# An antibody Fv against an ESX-1 secretion-associated protein

The target is an ESX-1 secretion-associated protein from Actinomycetes.

Target sequence: MSLTLTDQDKSTLRTAAYGAVSLLAAATDSPHRVATQGSIALASATGPIGHVLAAKSGDINLYGKTVAELADQVLPALTASVALLGPDADDFRTTIQVAIEAATQGQDSPVLAEMSRKITAALS

Starting Fv, with each chain numbered sequentially: VH: QVQLQESGGDLVKPGGSLRLSCAASGFTLSSYTMNWVRQAPGKGLEWLSSIYAEDGITNYADSVKGRFTISRDNAKNSLYLQMNSLRAEDTAVYYCARLLIGNSIVGDDVYWGQGTLVTVSS VL: QSALTQPPSASGSPGQSVTISCTGTSSDVGNFNYVSWYQQHPGKAPKLMIYEVSKRPSGVPDRFSGSKSGNTASLTVSGLQAEDEADYFCSSNILFVVVVFGGGTKLTVL

Folding the sequences together gives this model.
Amino acid sequence: MSLTLTDQDKSTLRTAAYGAVSLLAAATDSPHRVATQGSIALASATGPIGHVLAAKSGDINLYGKTVAELADQVLPALTASVALLGPDADDFRTTIQVAIEAATQGQDSPVLAEMSRKITAALS
Amino acid sequence: QVQLQESGGDLVKPGGSLRLSCAASGFTLSSYTMNWVRQAPGKGLEWLSSIYAEDGITNYADSVKGRFTISRDNAKNSLYLQMNSLRAEDTAVYYCARLLIGNSIVGDDVYWGQGTLVTVSS
Amino acid sequence: QSALTQPPSASGSPGQSVTISCTGTSSDVGNFNYVSWYQQHPGKAPKLMIYEVSKRPSGVPDRFSGSKSGNTASLTVSGLQAEDEADYFCSSNILFVVVVFGGGTKLTVL
């Protein structure tokens, strides 16, 4: 399948990916580290989907007052991104998993593990 | 009509403890993420801690993690910062604040209290 | 370390324009539109001047404007007035949870 993404599609993918890192940062007592490491992993991503996620775009839109509201936005956006990408979804899943691993490296937290599981499930 | 009023700043010795309070009026404190931010004399602003709306998940800056505890009392509509193992570098004006998070939401407003001075000195 | 970088001072004459920079990384400035600017007069709490890079809260005059290019956000104060003499701080509230501040810029009106 030829990957032809609109500007809105790209914004959706970025919002879902960086939203996932935001959920991880909210689930930790080291939010600056998690946010920084996860964002670097996304910004360093390669391949067709990786380049979309790495672009300095300014079109990431995250709303909500609570972690629950952020999750209600982000988890469906991850699932929608998988559906949008069709055959290219594995590249997106792999990119997000690399970012999760980078963000959570060296931490042993049940809350982080549960959030990682929710993000992984939304990608399936 | 929204107001945040800090209290409890004092002179304390190194190693001491202090509890700051922040009374909120004009809004339900538990409906918003609340923050403590400090400013050492002649220095910039340093974010310290947040407590999230509703679920009350807490985060801390590395500089205070393990020593400071953010909490709230919904019945009193008040935010607290318990400060233990105080050091000279904790000397600052401490603000409670309702800050913007993420993209703006209708009704998003920033509110700061007046600040309360904590001095840690022998 | 992960702090936003601002010049320590800036100056301009009345009626002129001054631009204050705030440099971060892709993880706090470059990929997101959450940069805010605060004005702080001596002895006062900070006042929000700009949010979401370029938006003004109600009551902030349009001579205060914000922009961003790459990893650098900018606050421009045009038509400089004596009361604009203050400290200015940028902040990022990216990733919904992460709040960082710049070191501050003292703006002097000559």

All structures and effects here are computed, not measured, and come from comparing predicted interfaces.

## CDR-L3 and CDR-H2

Upon light F96->Y, in CDR-L3, the complex with the target is predicted to form more readily. The phenylalanine lies against target G64 and L70. Tyrosine keeps those contacts, adds target L62 and makes a hydrogen bond to the backbone of G64. Its hydroxyl probably gives the ring a polar anchor at little cost in space. Although light N31 loses a hydrogen bond to target Y18, this mutant becomes the reference, the design that the next substitution is made on and compared with.

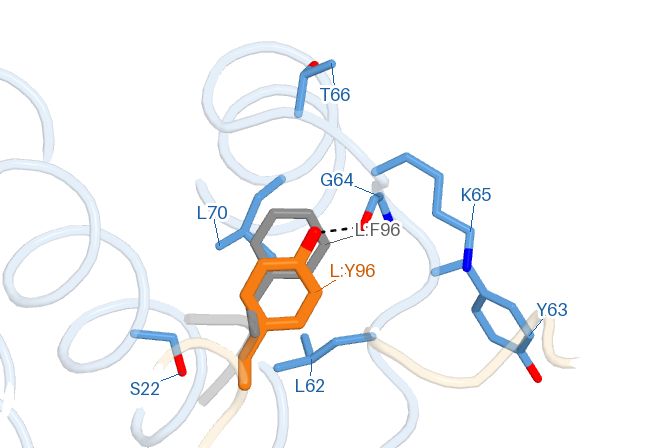
Light F96->Y, with the old side chain in gray, the new one in orange and target residues, including L62, G64 and L70, in blue. Throughout, dashed lines are the polar contacts of just the one model drawn; only those that persist from model to model count as bonds in the text.

The heavy Y52->W mutant, in CDR-H2, is predicted to engage the target far more strongly than the reference does. Tyrosine touches target A26 and V67, while tryptophan reaches from A26 to K65 and T66. The broader indole ring seems well suited to bridging a target helix and the loop beside it. Light V97 also gains contact with target P31, while light F32 and I94 lose contact with target Y18 and A35, respectively. W52 joins Y96 in the reference.

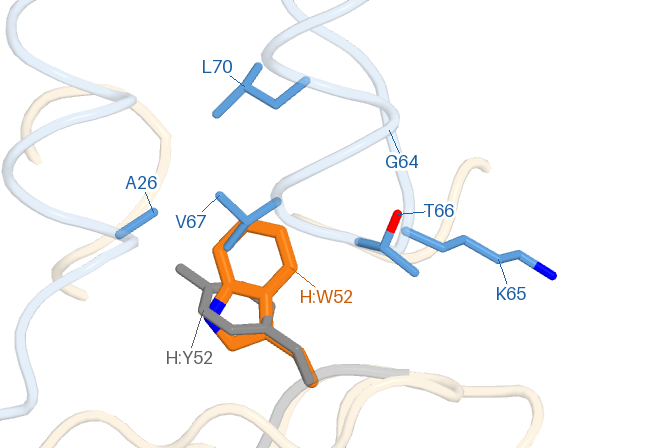
Heavy Y52->W beside target A26, K65, T66 and V67.

Once light L95->F is in place in CDR-L3, the binder is expected to hold the target more tightly. Leucine sits among the helical target residues Y18, V21, S22 and A35, with its backbone hydrogen-bonded to S22. Phenylalanine preserves all of this and extends to target S39 and L42, which suggests that leucine leaves part of this largely nonpolar hollow unfilled. Elsewhere, heavy I57 picks up target V111 and heavy N103 picks up target N61. The reference now carries light F95, light Y96 and heavy W52.

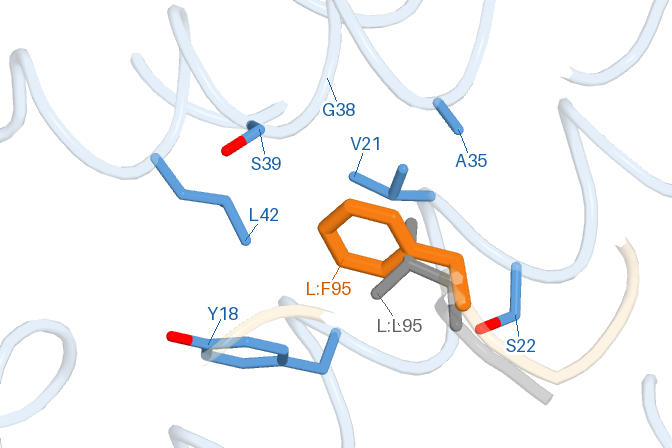
Light L95->F among target Y18, V21, S22, A35, S39 and L42.

Upon light V97->L, further along the same loop, the modelled complex forms far less readily. Valine fits against target A25, A26 and P31. Leucine keeps the alanines but loses the proline, and heavy N103 loses its packing on target N61 and a hydrogen bond to the L62 backbone. The spot may need a compact side chain that branches close to the backbone, with the longer leucine nudging the partners out of register. Valine stays.

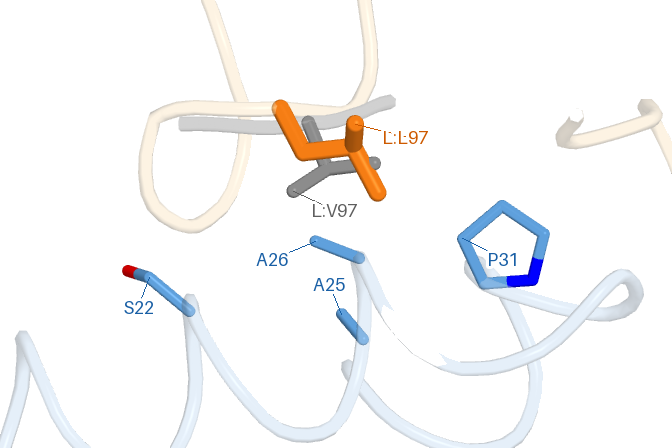
Light V97->L next to target S22, A25, A26 and P31.

## CDR-L1 and the middle of CDR-H2

The light G30->F mutant, in CDR-L1, is predicted to engage the target less strongly than the reference. Glycine only grazes target K56 and G58, and the ring finds no lasting partner. Meanwhile, light S27 loses its hydrogen bond to target S39, and light N33 its bond to the G58 backbone. Glycine allows backbone shapes that other residues resist, so it may be positioning these neighbors. It is kept.

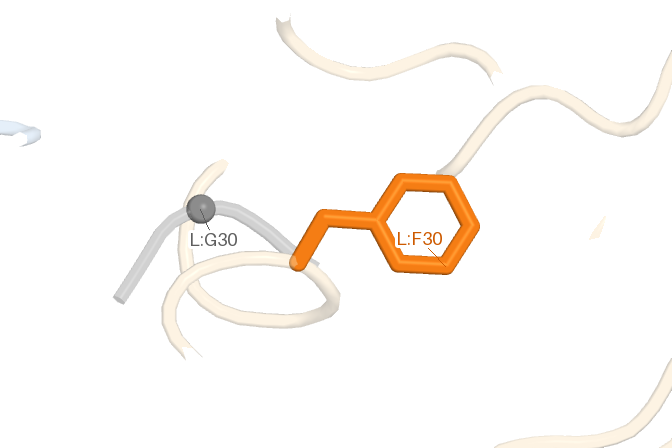
Light G30->F, with no target residue near enough to be drawn.

With light Y34->G, also in CDR-L1, the binder is expected to hold the target far more loosely. The tyrosine just brushes target L62 and glycine makes no stable contact, so direct contacts hardly explain the size of the drop. The heavy chain shifts too, with N103 losing a hydrogen bond to the target L62 backbone and Y60 leaving target D29. Perhaps the ring braces the surrounding loops. The reference retains it.

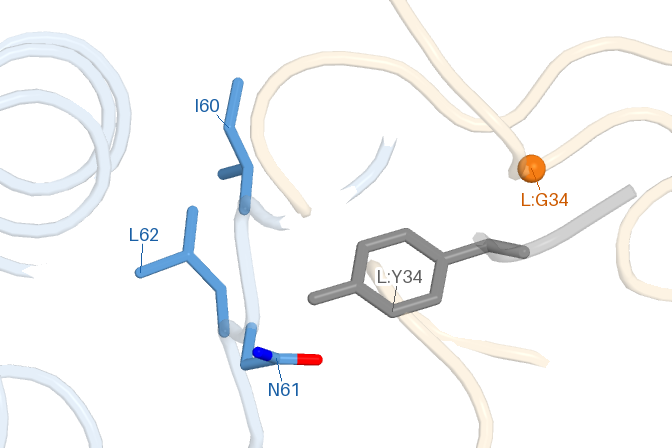
Light Y34->G near target I60, N61 and L62.

Upon heavy W52->M, the complex is predicted to form far less readily. In the current reference, tryptophan covers target A26, K65, T66 and V67, whereas methionine merely skims V67. Heavy I57 also comes off target V67 and V111, and heavy T33 loses its hydrogen bond to the target K65 backbone. Hydrophobicity alone appears insufficient, since a thin, flexible chain cannot offer the surface of a broad, rigid ring. W52 remains.

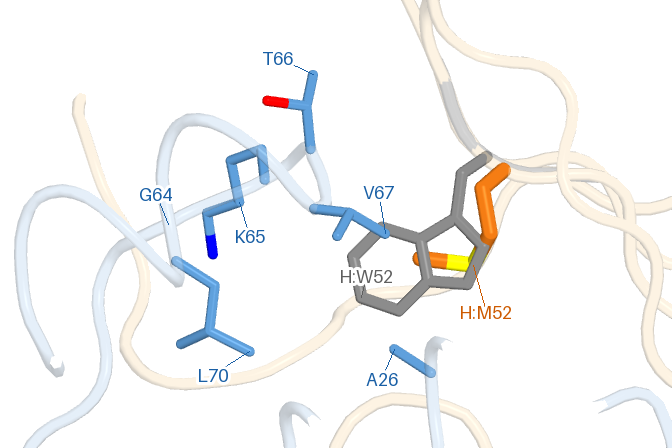
Heavy W52->M facing target A26, K65, T66 and V67.

The light F32->T mutant, back in CDR-L1, engages the target less strongly than the reference in the prediction. Phenylalanine rests on target Y18 and I60, aromatic and aliphatic partners that suit a nonpolar ring. Threonine is probably too short to span them, and it settles on neither. New contacts from heavy I101 and I105 to target K65 do not make up the difference, and F32 is kept.

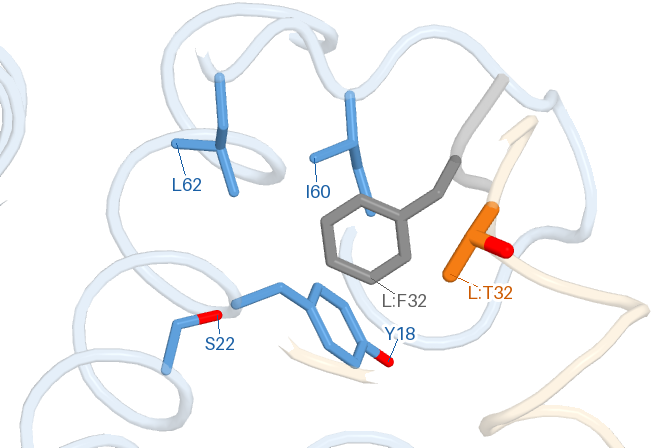
Light F32->T with target Y18, S22, I60 and L62.

## CDR-H1, CDR-H2 and the edge of CDR-L1

Once heavy Y32->F is made in CDR-H1, the binder is expected to hold the target about as before. Tyrosine has only a glancing contact with target K65, and phenylalanine has no persistent one. The hydroxyl seems to contribute little at this edge of the interface, unlike the one on light Y96. The reference is unchanged.

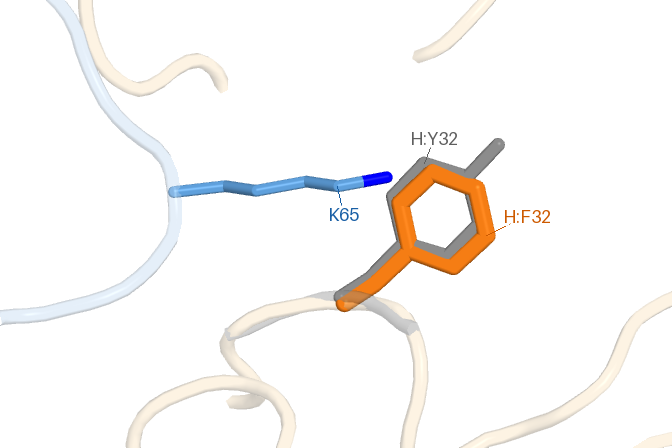
Heavy Y32->F near target K65.

Upon heavy W52->R, the modelled complex forms far less readily. Arginine hydrogen-bonds to the backbone of target A26 and touches V67, but gives up the packing on A26, K65 and T66. As with methionine, heavy T33 and I57 lose their holds. A positive charge near target K65 may be unwelcome, but the simpler reading of all the variants here is that aromatic surface matters, with tryptophan supplying the most. It stays.

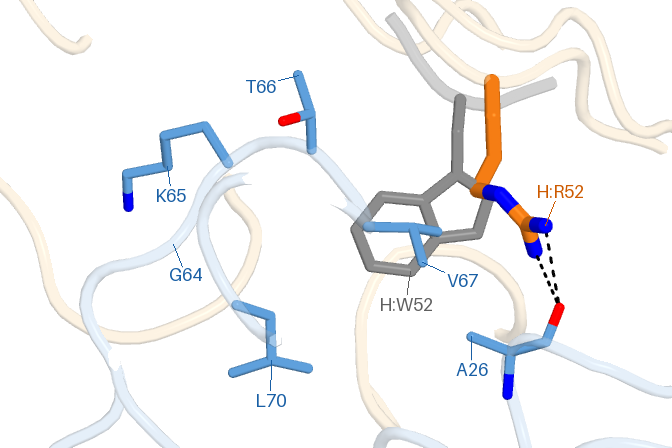
Heavy W52->R beside target A26, K65, T66 and V67.

The light S26->Q mutant, in CDR-L1, is predicted to engage the target about as strongly as the reference. Serine scarcely reaches target Y18, while the longer glutamine hydrogen-bonds to the backbone of target L53, A54 and A55. Heavy T33, however, loses its bond to the target K65 backbone. That loss may offset the gain, and polar contacts at a rim often do little more than replace bonds to water. Serine is retained.

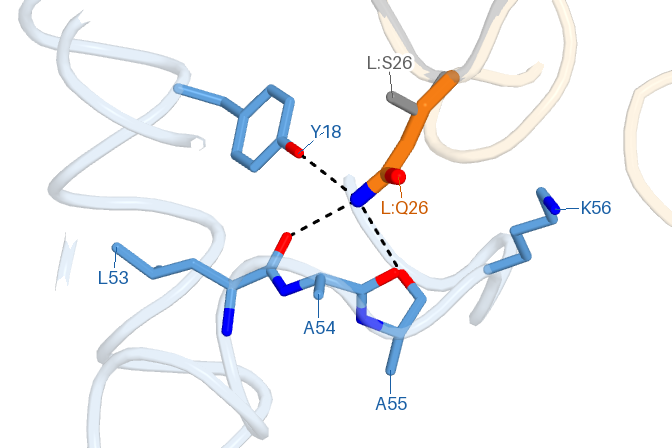
Light S26->Q near target Y18, L53, A54 and A55.

## CDR-L3 and CDR-H3

With light Y96->P, the binder is expected to hold the target far more loosely. Tyrosine packs against target L62 and L70 and hydrogen-bonds to the G64 backbone, and proline keeps only L70. It lacks both the reach and the hydroxyl, and its constrained backbone may reshape CDR-L3. Across the interface, heavy Y60 and K65 also lose packing on target D29 and S30, respectively. Y96 stays.

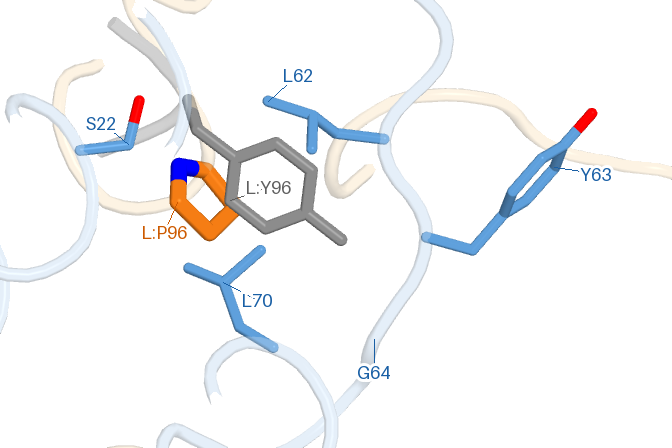
Light Y96->P among target L62, Y63, G64 and L70.

Upon light V98->T, in CDR-L3, the complex is predicted to form less readily. Valine lies against target P31 and H32, but threonine holds only H32. The two side chains are nearly the same shape, so the likely cost is a hydroxyl where a methyl suits the nonpolar proline ring. Heavy N103 also loses its hydrogen bonds to the target L62 backbone. The reference keeps valine.

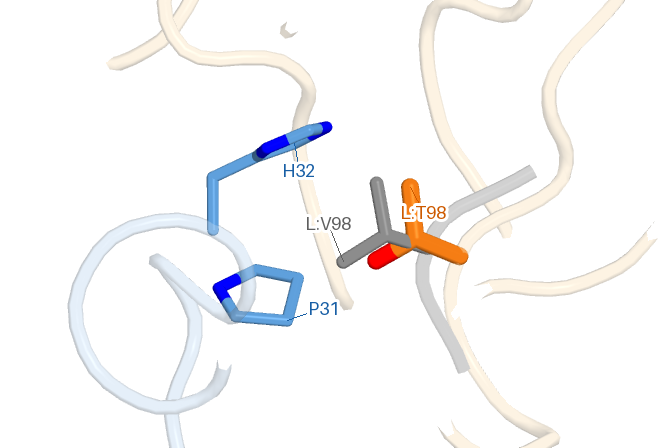
Light V98->T against target P31 and H32.

The heavy S104->N mutant, in CDR-H3, is computed to engage the target about as strongly as the reference. Serine makes only marginal contact with target Y63, and asparagine finds no steady partner. Heavy N103 slips off Y63, while light G30 gains a backbone hydrogen bond with target G58. Position 104 seems to accept either small polar residue, and the substitution is not carried forward.

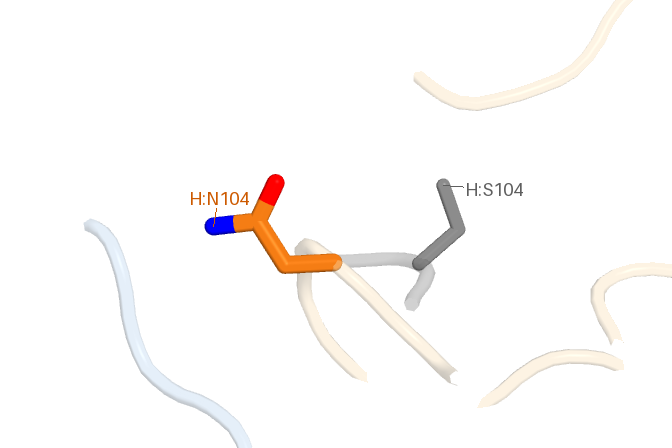
Heavy S104->N, with no target residue close enough to be shown.

With light V98->I, the binder is expected to hold the target much as before. Isoleucine touches target P31 and H32, just as valine does, although light S27 loses its hydrogen bond to target S39. Taken with the threonine result, this suggests that the position needs a nonpolar side chain and gains nothing from an extra carbon. Valine remains in the reference.

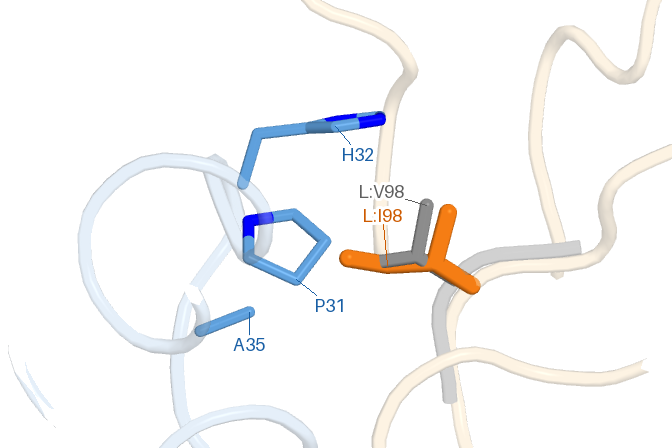
Light V98->I next to target P31, H32 and A35.

Upon light Y96->W, the modelled complex forms far less readily. Tryptophan keeps target L62 and reaches I60, but loses L70 and the hydrogen bond to the G64 backbone. Heavy N103 also lets go of target N61 and the L62 backbone. The larger ring apparently cannot sit where phenylalanine and tyrosine do. This site seems to suit a six-membered ring, best with a hydroxyl at its tip, and Y96 is kept.

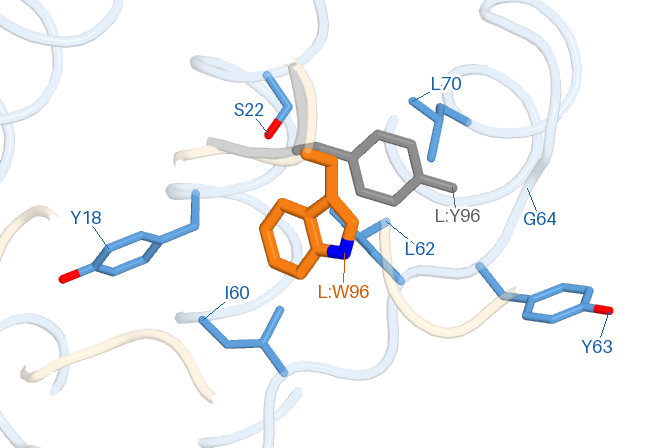
Light Y96->W among target I60, L62, G64 and L70.

The heavy G102->L mutant, in CDR-H3, is predicted to engage the target less strongly than the reference. Glycine lies just within reach of target L62. Leucine makes a new contact with target G64, but the neighboring heavy N103 loses its packing on target N61. Added bulk or reduced backbone freedom may disturb how CDR-H3 meets this target loop, so glycine stays.

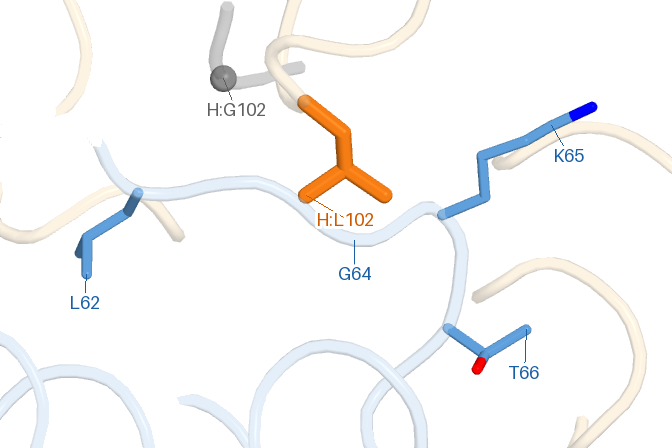
Heavy G102->L near target L62, G64, K65 and T66.

## The whole interface

The best design overall combines heavy Y52->W with light L95->F/F96->Y. It is predicted to bind far better than the starting Fv, and its interface is modelled with confidence.

Final sequence: VH: QVQLQESGGDLVKPGGSLRLSCAASGFTLSSYTMNWVRQAPGKGLEWLSSIWAEDGITNYADSVKGRFTISRDNAKNSLYLQMNSLRAEDTAVYYCARLLIGNSIVGDDVYWGQGTLVTVSS VL: QSALTQPPSASGSPGQSVTISCTGTSSDVGNFNYVSWYQQHPGKAPKLMIYEVSKRPSGVPDRFSGSKSGNTASLTVSGLQAEDEADYFCSSNIFYVVVVFGGGTKLTVL

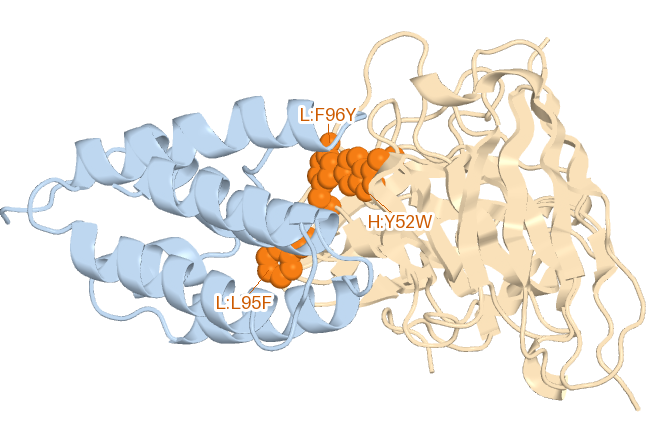
The final complex, with the target in pale blue, the binder in pale orange and the side chains that differ from the start as orange spheres.

The predictions favor an interface carried by aromatic side chains, each sized to its site. Heavy 52 does best with tryptophan spread over target A26 and K65 to V67. Light 95 prefers phenylalanine, reaching from target Y18 to L42, and light 96 prefers tyrosine, lying between target L62 and L70 and bonded to the G64 backbone. Light F32 adds a ring against target Y18 and I60. Around target P31, the models favor compact nonpolar residues: valine at light 97, and valine or isoleucine at light 98.

Polar contacts surround this core. Heavy K65 forms a salt bridge with target D29, and heavy N103 hydrogen-bonds to target N61 and the L62 backbone. Neither position was varied, but N103 loses contacts in many of the mutants predicted to be weaker.

The predictions argue against methionine or arginine at heavy 52, proline or tryptophan at light 96, leucine at light 97 and threonine at light 32 or 98. They also favor leaving light G30, light Y34 and heavy G102 alone, even though these hardly touch the target. Heavy 32, heavy 104 and light 26 tolerate the substitutions tried, with no predicted gain.